The target is a P-II family nitrogen regulator from a Gammaproteobacteria bacterium.

Target sequence: MADKENIMVFCKITAIIRPEKLEAVEDVLKQKKVRGMTVSKVKGFGEYANFYTSDWLCTHVRVEVFAEAERGEEYAAAIMQAAYTGVEGDGIVAVSPVQSVYHVRLQKKCDRQPC

Starting minibinder: GVRVEAELRGNVAELIIDRPDEDGRIRRYKVTVKFRKLDGEWISSSMTNASPENYPVILAAVNRFVEELNQ

Predicted complex (target, then binder):
């Protein structure tokens, strides 16, 4: 009945995925009109380890998206589906709450959508 | 079994995969993998026409090509 008045407005979606699925993930996120994403190379082991290489330099990519909290599950599902191969090492997608987002150029706190 | 021929030309690899089905007939798959640079290193950035049964052999070839491109 009594709703919280200071609920999280934003989330961050973090995906560790195979590089071969990066363009598929980019395409689905563009189709959903996300406002931005960042991509970096990562090394690791576990579900996102690449068992077909002896080099630990870079086996996966990390994609990060800031979004409205209510869109987090939708974006995570889209990324998960776009990045799927079924082979061990496909990676993970996580949704994290984000307390605040600030727009550097405009020097203000974002209030509806992450900038 | 499964036969794989893979060739890298520039930043695109073409894979031909011949896989026998349950009846022993050979099904041929043609897979295209593109590569691009991220932070100064080549990565495999897409694969097209990839069927799930072929992902292990595709990913093995891709890893080899990534090493070649970054030499």
């Amino acid at each position: 009945m009594a709703d919280k008045e200071n609920i999280m407005v934003f989330c961050k979606i973090t995906a560790i995925i195979r590089p071969e699925k990066l363009e598929a993930v980019e395409d689905v996120l563009k189709q959903k009109k996300v406002r931005g994403m960042t991509v970096s190379k990562v090394k690791g082991f576990g579900e996102y380890a690449n068992f077909y290489t002896s080099d630990w330099l870079c086996t996966h990519v990390r994609v990060e998206v800031f979004a409205e909290a209510e869109r987090g599950e939708e974006y995570a599902a889209a990324i998960m589906q776009a990045a799927y191969t079924g082979v061990e090492g496909d990676g993970i997608v996580a949704v994290s709450p984000v307390q605040s987002v600030y727009h550097v150029r405009l020097q203000k706190k974002c209030d509806r959508q992450p900038c | 079994g499964v036969r794989v021929e893979a060739e890298l030309r520039g930043n695109v690899a073409e894979l031909i995969i011949d896989r026998p089905d349950e009846d022993g007939r050979i099904r041929r798959y043609k897979v295209t993998v593109k590569f691009r640079k991220l932070d100064g290193e080549w990565i495999s950035s897409s694969m097209t026409n990839a069927s799930p049964e072929n992902y292990p052999v595709i990913l093995a070839a891709v890893n080899r090509f990534v090493e070649e491109l970054n030499q």

Nothing here is measured: the structures and all effects on binding are a model's predictions.

## Positions 36 and 55

With methionine in place of Arg36 and tryptophan in place of Tyr55, the binder is predicted to bind less strongly. Arg36 normally lies against the target's Leu22 and forms a salt bridge with Glu26, while Tyr55 rests on the target's Thr85 and Val87. Methionine cannot make that bridge and tryptophan may be too bulky, but the design has no reliable placement on the target, so I can't separate the two.

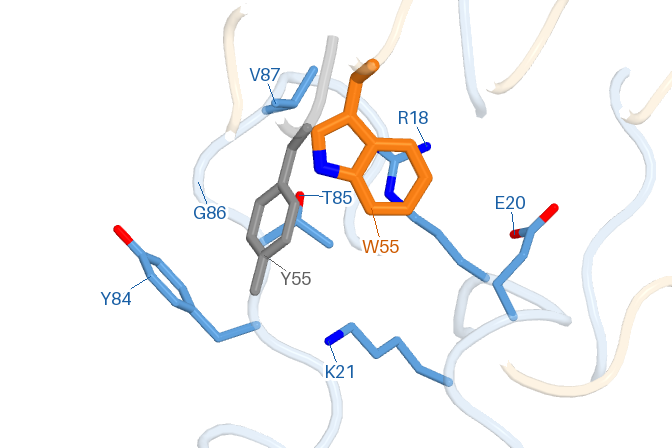
Tryptophan in place of Tyr55 near the target's Thr85 and Val87, with the old side chain gray, the new one orange and target residues blue. Each close-up shows one of several predicted models, with close polar atoms joined by dashes; the discussion ignores those that don't recur across predictions.

## Positions 38 and 45

Aspartate in place of Leu38 and threonine in place of Ser45 make for a far worse predicted binder. Leu38 covers the target's Val39, Ser40 and Lys41, and Ser45 hydrogen-bonds to the target's Glu23, including backbone to backbone. No convincing complex emerges. I suspect the cost of a charge where leucine sat, though threonine could also disturb the backbone pairing.

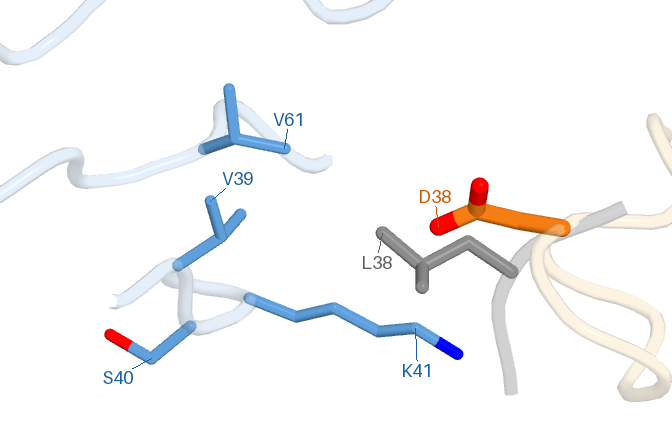
Aspartate in place of Leu38, by the target's Val39, Ser40, Lys41 and Val61.

## Positions 56 and 67

Given arginine in place of Pro56 and alanine in place of Glu67, the binder's modelled grip stays about the same. Neither original helix residue has a lasting contact with the target. Ala67 has none either, and Arg56 only grazes the target's Glu88, apparently too lightly to matter. The starting design stays ahead by default.

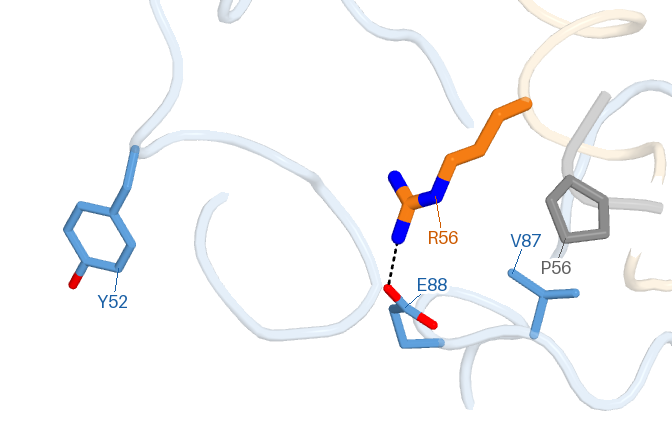
Arginine in place of Pro56, with the target's Tyr52, Val87 and Glu88.

## Positions 56 and 59

The predicted affinity with valine in place of Pro56 and tyrosine in place of Leu59 roughly equals that of the starting design. Val56 makes no steady contact. Leu59 only brushes the target's Arg18 and Glu20, whereas tyrosine leans on Glu20 and hydrogen-bonds to it. Meanwhile the binder's Arg36 and Ser45 lose their packing against Leu22 and Glu23, which may cancel the gain.

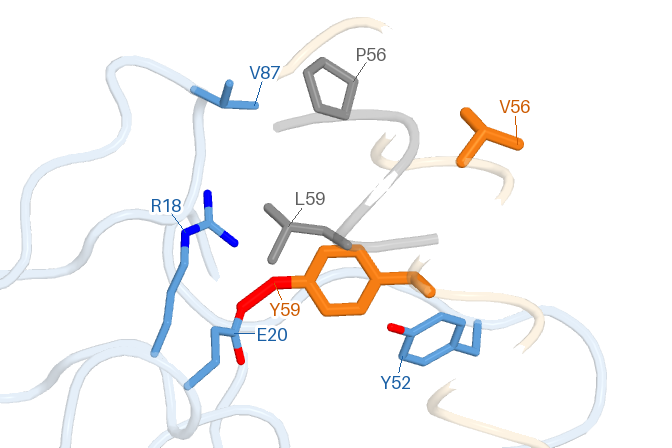
Tyrosine in place of Leu59 and valine in place of Pro56, near the target's Arg18, Glu20, Tyr52 and Val87.

## Positions 41 and 43

Methionine in place of Glu41 and glutamine in place of Ile43 presumably leave the binder far inferior to the starting design. Both sit on the fourth strand, where Glu41 pairs with the charge of the target's Lys41 and Ile43 nestles against that lysine and Pro19. Removing a salt bridge while making a hydrophobic contact polar could explain why the model finds no dependable binding mode.

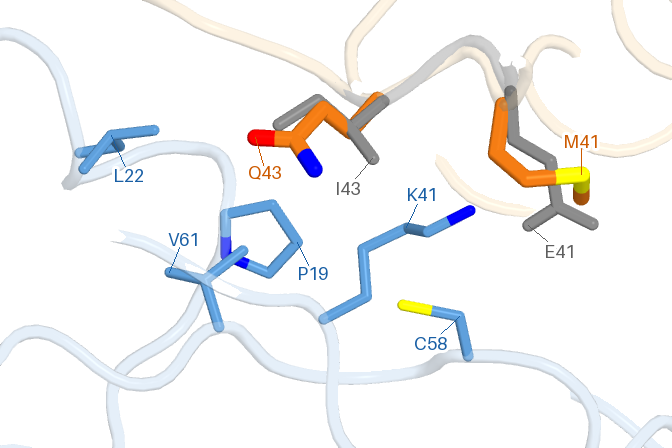
Glutamine in place of Ile43 and methionine in place of Glu41, overlaid on the earlier pose near the target's Pro19 and Lys41.

## Positions 41, 43 and 59

Swap in lysine in place of Glu41, leucine in place of Ile43 and arginine in place of Leu59, and the predicted binding is far weaker. The complex is too uncertain to read. The new lysine would face the target's Lys41 and the arginine would approach its Arg18, so repulsion is plausible, though leucine may also fit Pro19 less well.

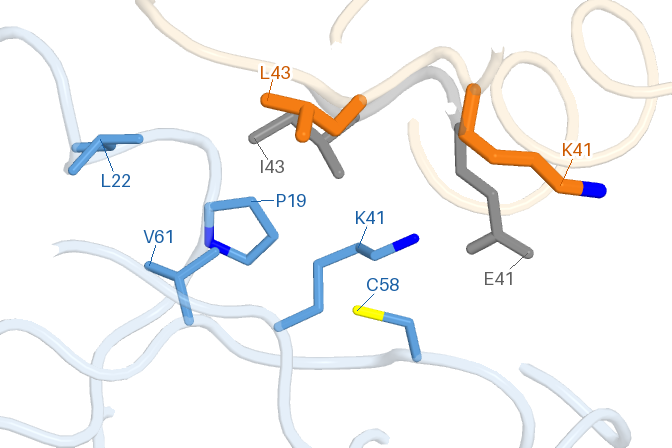
Leucine in place of Ile43 and lysine in place of Glu41, overlaid on the earlier pose near the target's Pro19 and Lys41.

## Positions 38 and 46

If the binder takes glutamate in place of Leu38 and alanine in place of Ser46, it is expected to bind much less strongly. Ser46 ordinarily touches the target's Glu23, and no trustworthy pose remains. Like aspartate, glutamate at 38 accompanies a large loss despite the nearby target Lys41, suggesting that this spot needs nonpolar bulk more than a complementary charge.

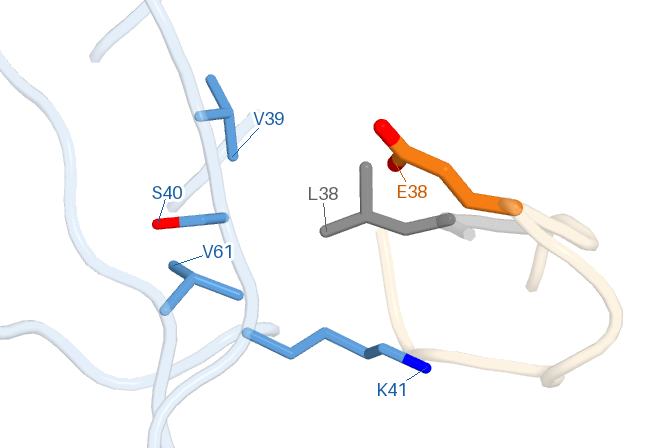
Glutamate in place of Leu38, overlaid on the earlier pose beside the target's Val39, Ser40 and Lys41.

## Positions 39 and 56

Glutamate in place of Asp39 and arginine in place of Pro56 make for a better predicted binder. From its loop, Asp39 scarcely reaches the target's Lys41; glutamate, a carbon longer, settles against both Ser40 and Lys41. Arg56 merely skims the target's Phe51 and was part of a neutral pair earlier, so I lean toward the added reach at 39, without proof. Both replacements carry forward.

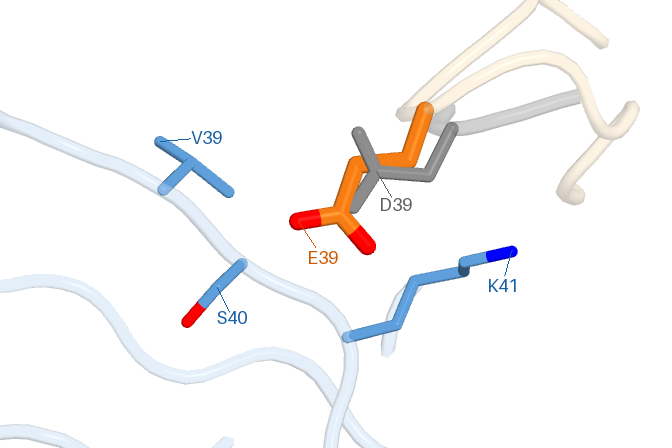
Glutamate in place of Asp39, with the target's Val39, Ser40 and Lys41.

## Positions 52 and 58

With arginine in place of Pro52 and valine in place of Ile58, the binder's hold is predicted to tighten. Pro52 sits at the fringe of the target's Thr85 and Val87. Arginine lays its long side chain against Val87 and hydrogen-bonds to the backbone of Gly86. Position 58 has no steady contact either way, making arginine the likelier contributor. This becomes the best design so far.

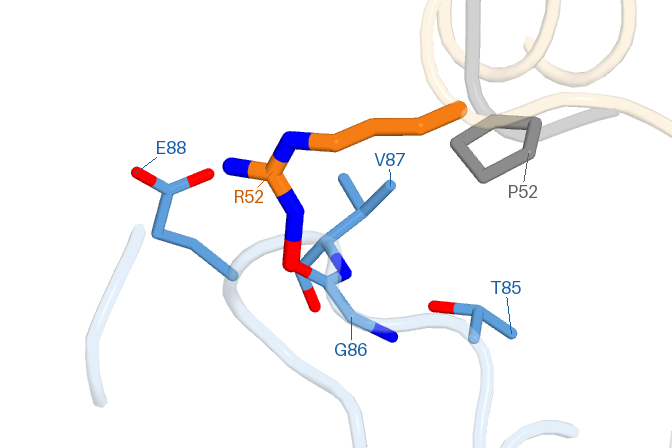
Arginine in place of Pro52, beside the target's Thr85, Gly86, Val87 and Glu88.

## Positions 39, 41 and 52

The computed affinity with lysine in place of Glu39, methionine in place of Glu41 and asparagine in place of Arg52 trails far behind the best design so far. Both acids that engage the target's Lys41 are gone, one exchanged for a like charge, and asparagine is probably too short to cover the target's Val87. Without a credible complex, the loss cannot be apportioned.

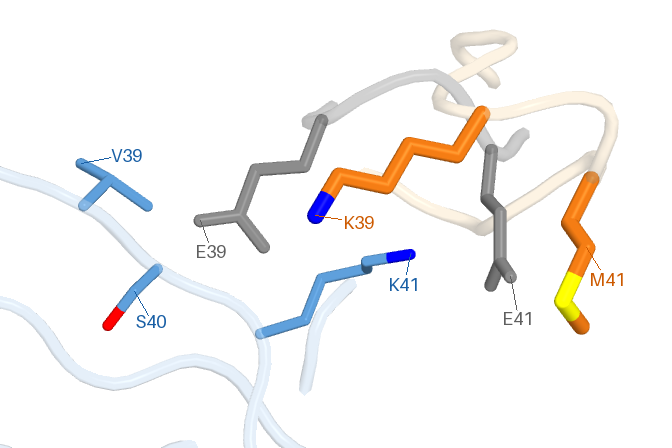
Lysine in place of Glu39 and methionine in place of Glu41, overlaid on the earlier pose by the target's Ser40 and Lys41.

## Positions 36 and 56

Histidine in place of Arg36 and proline in place of Arg56 presumably make the binder far inferior to the best design so far. Shorter and mostly uncharged, histidine loses the salt bridge to the target's Glu26 and hardly meets Leu22. The binder's Ser45 also loses contacts with Glu23, and a new bridge from its Lys34 to Glu23 evidently does not compensate. Position 56 touches only lightly before and after, which points toward Arg36, though proline could also affect the helix.

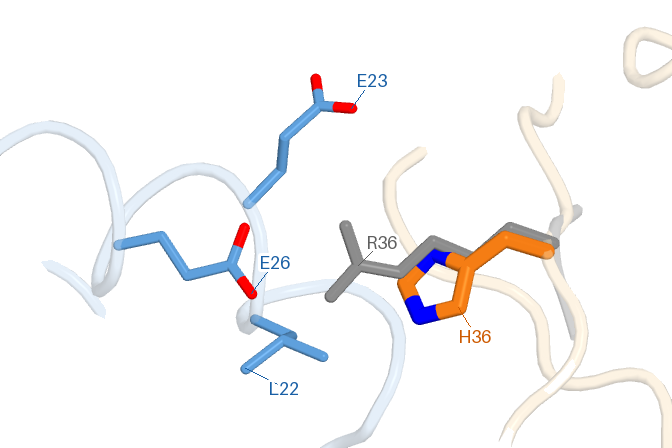
Histidine in place of Arg36, near the target's Leu22, Glu23 and Glu26.

## Positions 2 and 14

Swap in isoleucine in place of Val2 and threonine in place of Glu14, and the modelled binding is much like that of the best design so far. These loop and second-strand positions make no steady contact with the target, before or after. Neither replacement is kept.

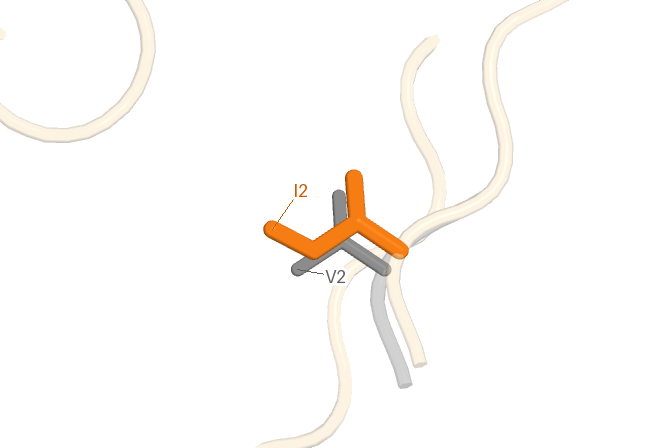
Isoleucine in place of Val2, with no target residue near enough to draw.

## Positions 46 and 55

If the binder carries glutamate in place of Ser46 and leucine in place of Tyr55, it is predicted to bind less strongly. Glu46 still touches the target's Glu23 but brings like charges together. Leu55 preserves the contact with Thr85 and Val87, yet gives up tyrosine's contact with the target's Arg18 and its hydrogen bond to Glu20. Either could account for the drop, which comes even though the binder's Leu59 now rests on Glu20.

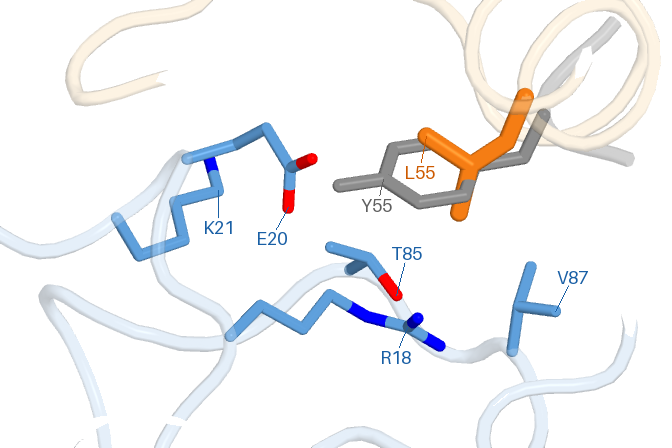
Leucine in place of Tyr55, among the target's Arg18, Glu20, Thr85 and Val87.

## Positions 15, 59 and 67

Phenylalanine in place of Leu15, glutamate in place of Leu59 and alanine in place of Glu67 make for a better predicted binder. Only position 59 meets the target, where a glancing contact becomes a salt bridge with Arg18, apparently worth the proximity of the like-charged Glu20. The interface also shifts: the binder's Lys34 and Ser46 gain a salt bridge and a hydrogen bond to Glu23 as Ser45 loosens from it, and Arg56 settles onto Val87. Glu59 is the natural explanation, though not isolated, and all three replacements enter the best design so far.

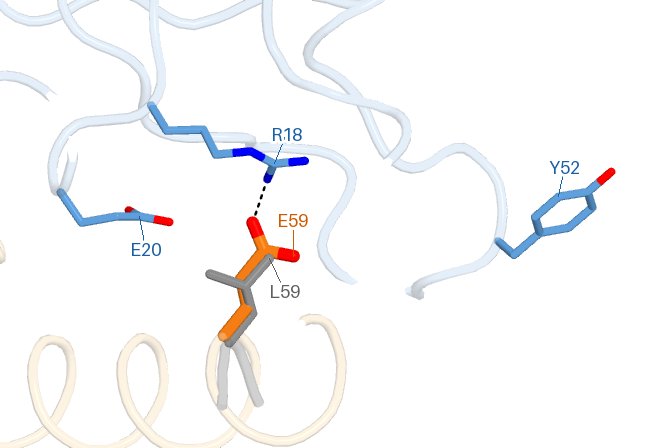
Glutamate in place of Leu59, with the target's Arg18, Glu20 and Tyr52.

## Positions 19, 23 and 51

With alanine in place of Arg19, arginine in place of Asp23 and threonine in place of Ser51, the binder's predicted hold is about unchanged. None of these positions engages the target. The binder's Arg56 loses a hydrogen bond to the backbone of the target's Glu88 at no evident cost, so that bond may be dispensable. The replacements are not kept.

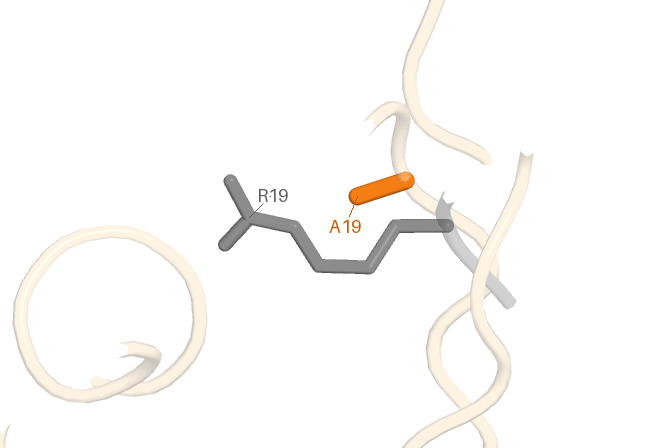
Alanine in place of Arg19, with no target residue near enough to draw.

## Positions 38 and 41

The expected affinity with methionine in place of Leu38 and methionine in place of Glu41 trails that of the best design so far. Met38 still covers the target's Val39, Ser40 and Lys41. Met41 lies against that lysine but cannot pair with its charge, and the binder's Glu39 slips off Ser40. The complex survives here, hinting that the companion replacements contributed to the larger losses seen earlier with Met41.

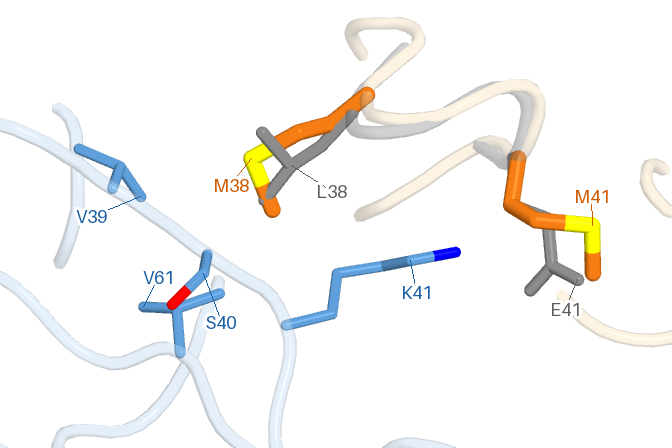
Methionine in place of both Leu38 and Glu41, by the target's Val39, Ser40, Lys41 and Val61.

## Positions 38, 39 and 52

Arginine in place of Leu38, glycine in place of Glu39 and alanine in place of Arg52 presumably make the binder far inferior to the best design so far. The model cannot place it with confidence. Arginine would put a positive charge beside the target's Lys41, while glycine and alanine strip away side chains that lay against Ser40 and Lys41 and against Gly86 and Val87. Both ends of the interface probably suffer.

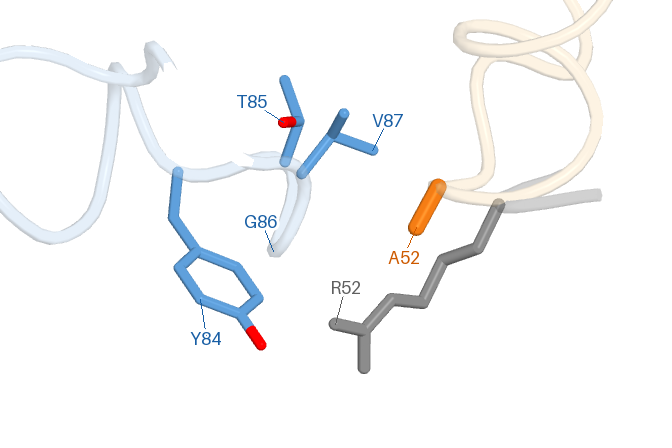
Alanine in place of Arg52, beside the target's Tyr84, Thr85, Gly86 and Val87.

## Positions 38 and 59

Swap in valine in place of Leu38 and tryptophan in place of Glu59, and the binder is predicted to end up far weaker. Valine touches the same target residues as leucine, though perhaps less snugly. Tryptophan trades the salt bridge with the target's Arg18 for a hydrogen bond to Glu20. The binder's Glu39 also leaves Lys41, and Ser46 and Arg56 lose their hydrogen bonds to Glu23 and Glu88, suggesting a poorer fit throughout.

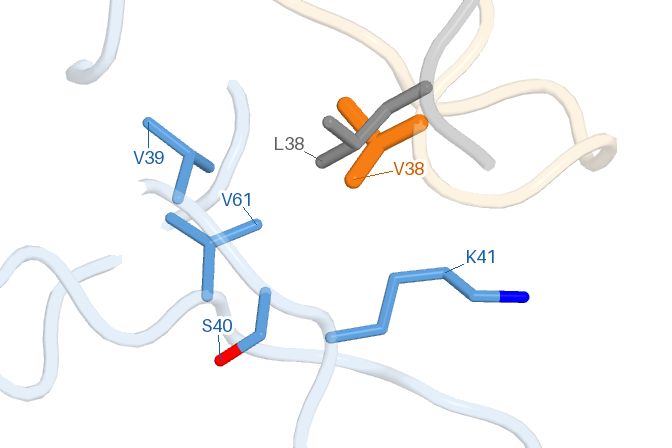
Valine in place of Leu38, with the target's Val39, Ser40, Lys41 and Val61.

## Positions 38, 44 and 46

If the binder has tyrosine in place of Leu38, leucine in place of Ser44 and lysine in place of Ser46, it is expected to bind far less strongly. Ser44 pairs with the target's Glu20 backbone to backbone, and Ser46 hydrogen-bonds to Glu23. Lysine might seem to suit that acid, but no reliable complex forms; three larger side chains may simply crowd a close interface.

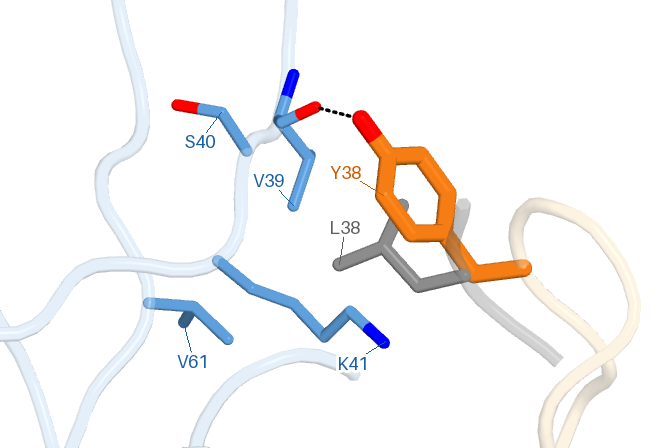
Tyrosine in place of Leu38, with the target's Val39, Ser40, Lys41 and Val61.

## What the target wants

The best design overall carries Phe15, Glu39, Arg52, Arg56, Val58, Glu59 and Ala67. It is predicted to bind far better than the start, with a confidently modelled interface.

Its sequence: GVRVEAELRGNVAEFIIDRPDEDGRIRRYKVTVKFRKLEGEWISSSMTNASRENYRVVEAAVNRFVAELNQ

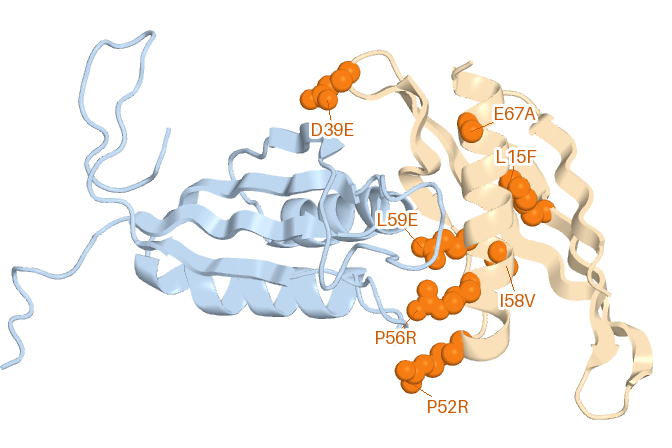
The whole complex, with the target pale blue, the binder pale orange and side chains that differ from the start as orange spheres.

Most replacements came in groups, so individual preferences are inferences. Around the target's Pro19 and Val39 to Lys41, the predictions favor aliphatic Leu38 and Ile43 on the binder, with glutamates at 39 and 41 to meet the lysine. Every design that alters Leu38 fares worse.

Along the target's acidic helix, they favor small serines at binder positions 44 to 46, with backbone hydrogen bonds to Glu20 and Glu23, and Met47 against Glu20. The binder's Lys34 and Arg36 supply positive charges for Glu23 and Glu26.

On the binder's helix, they favor long arginines at 52 and 56 against the target's Gly86 to Glu88 loop, Tyr55 for both its ring and its hydrogen bond to Glu20, and an acid at 59 for Arg18.

The predictions argue against charge at binder position 38, positive charge facing the target's Lys41, an acid facing its Glu23, extra bulk at the backbone pairing, and giving up the salt bridges. Replacements confined to positions away from the interface make little predicted difference.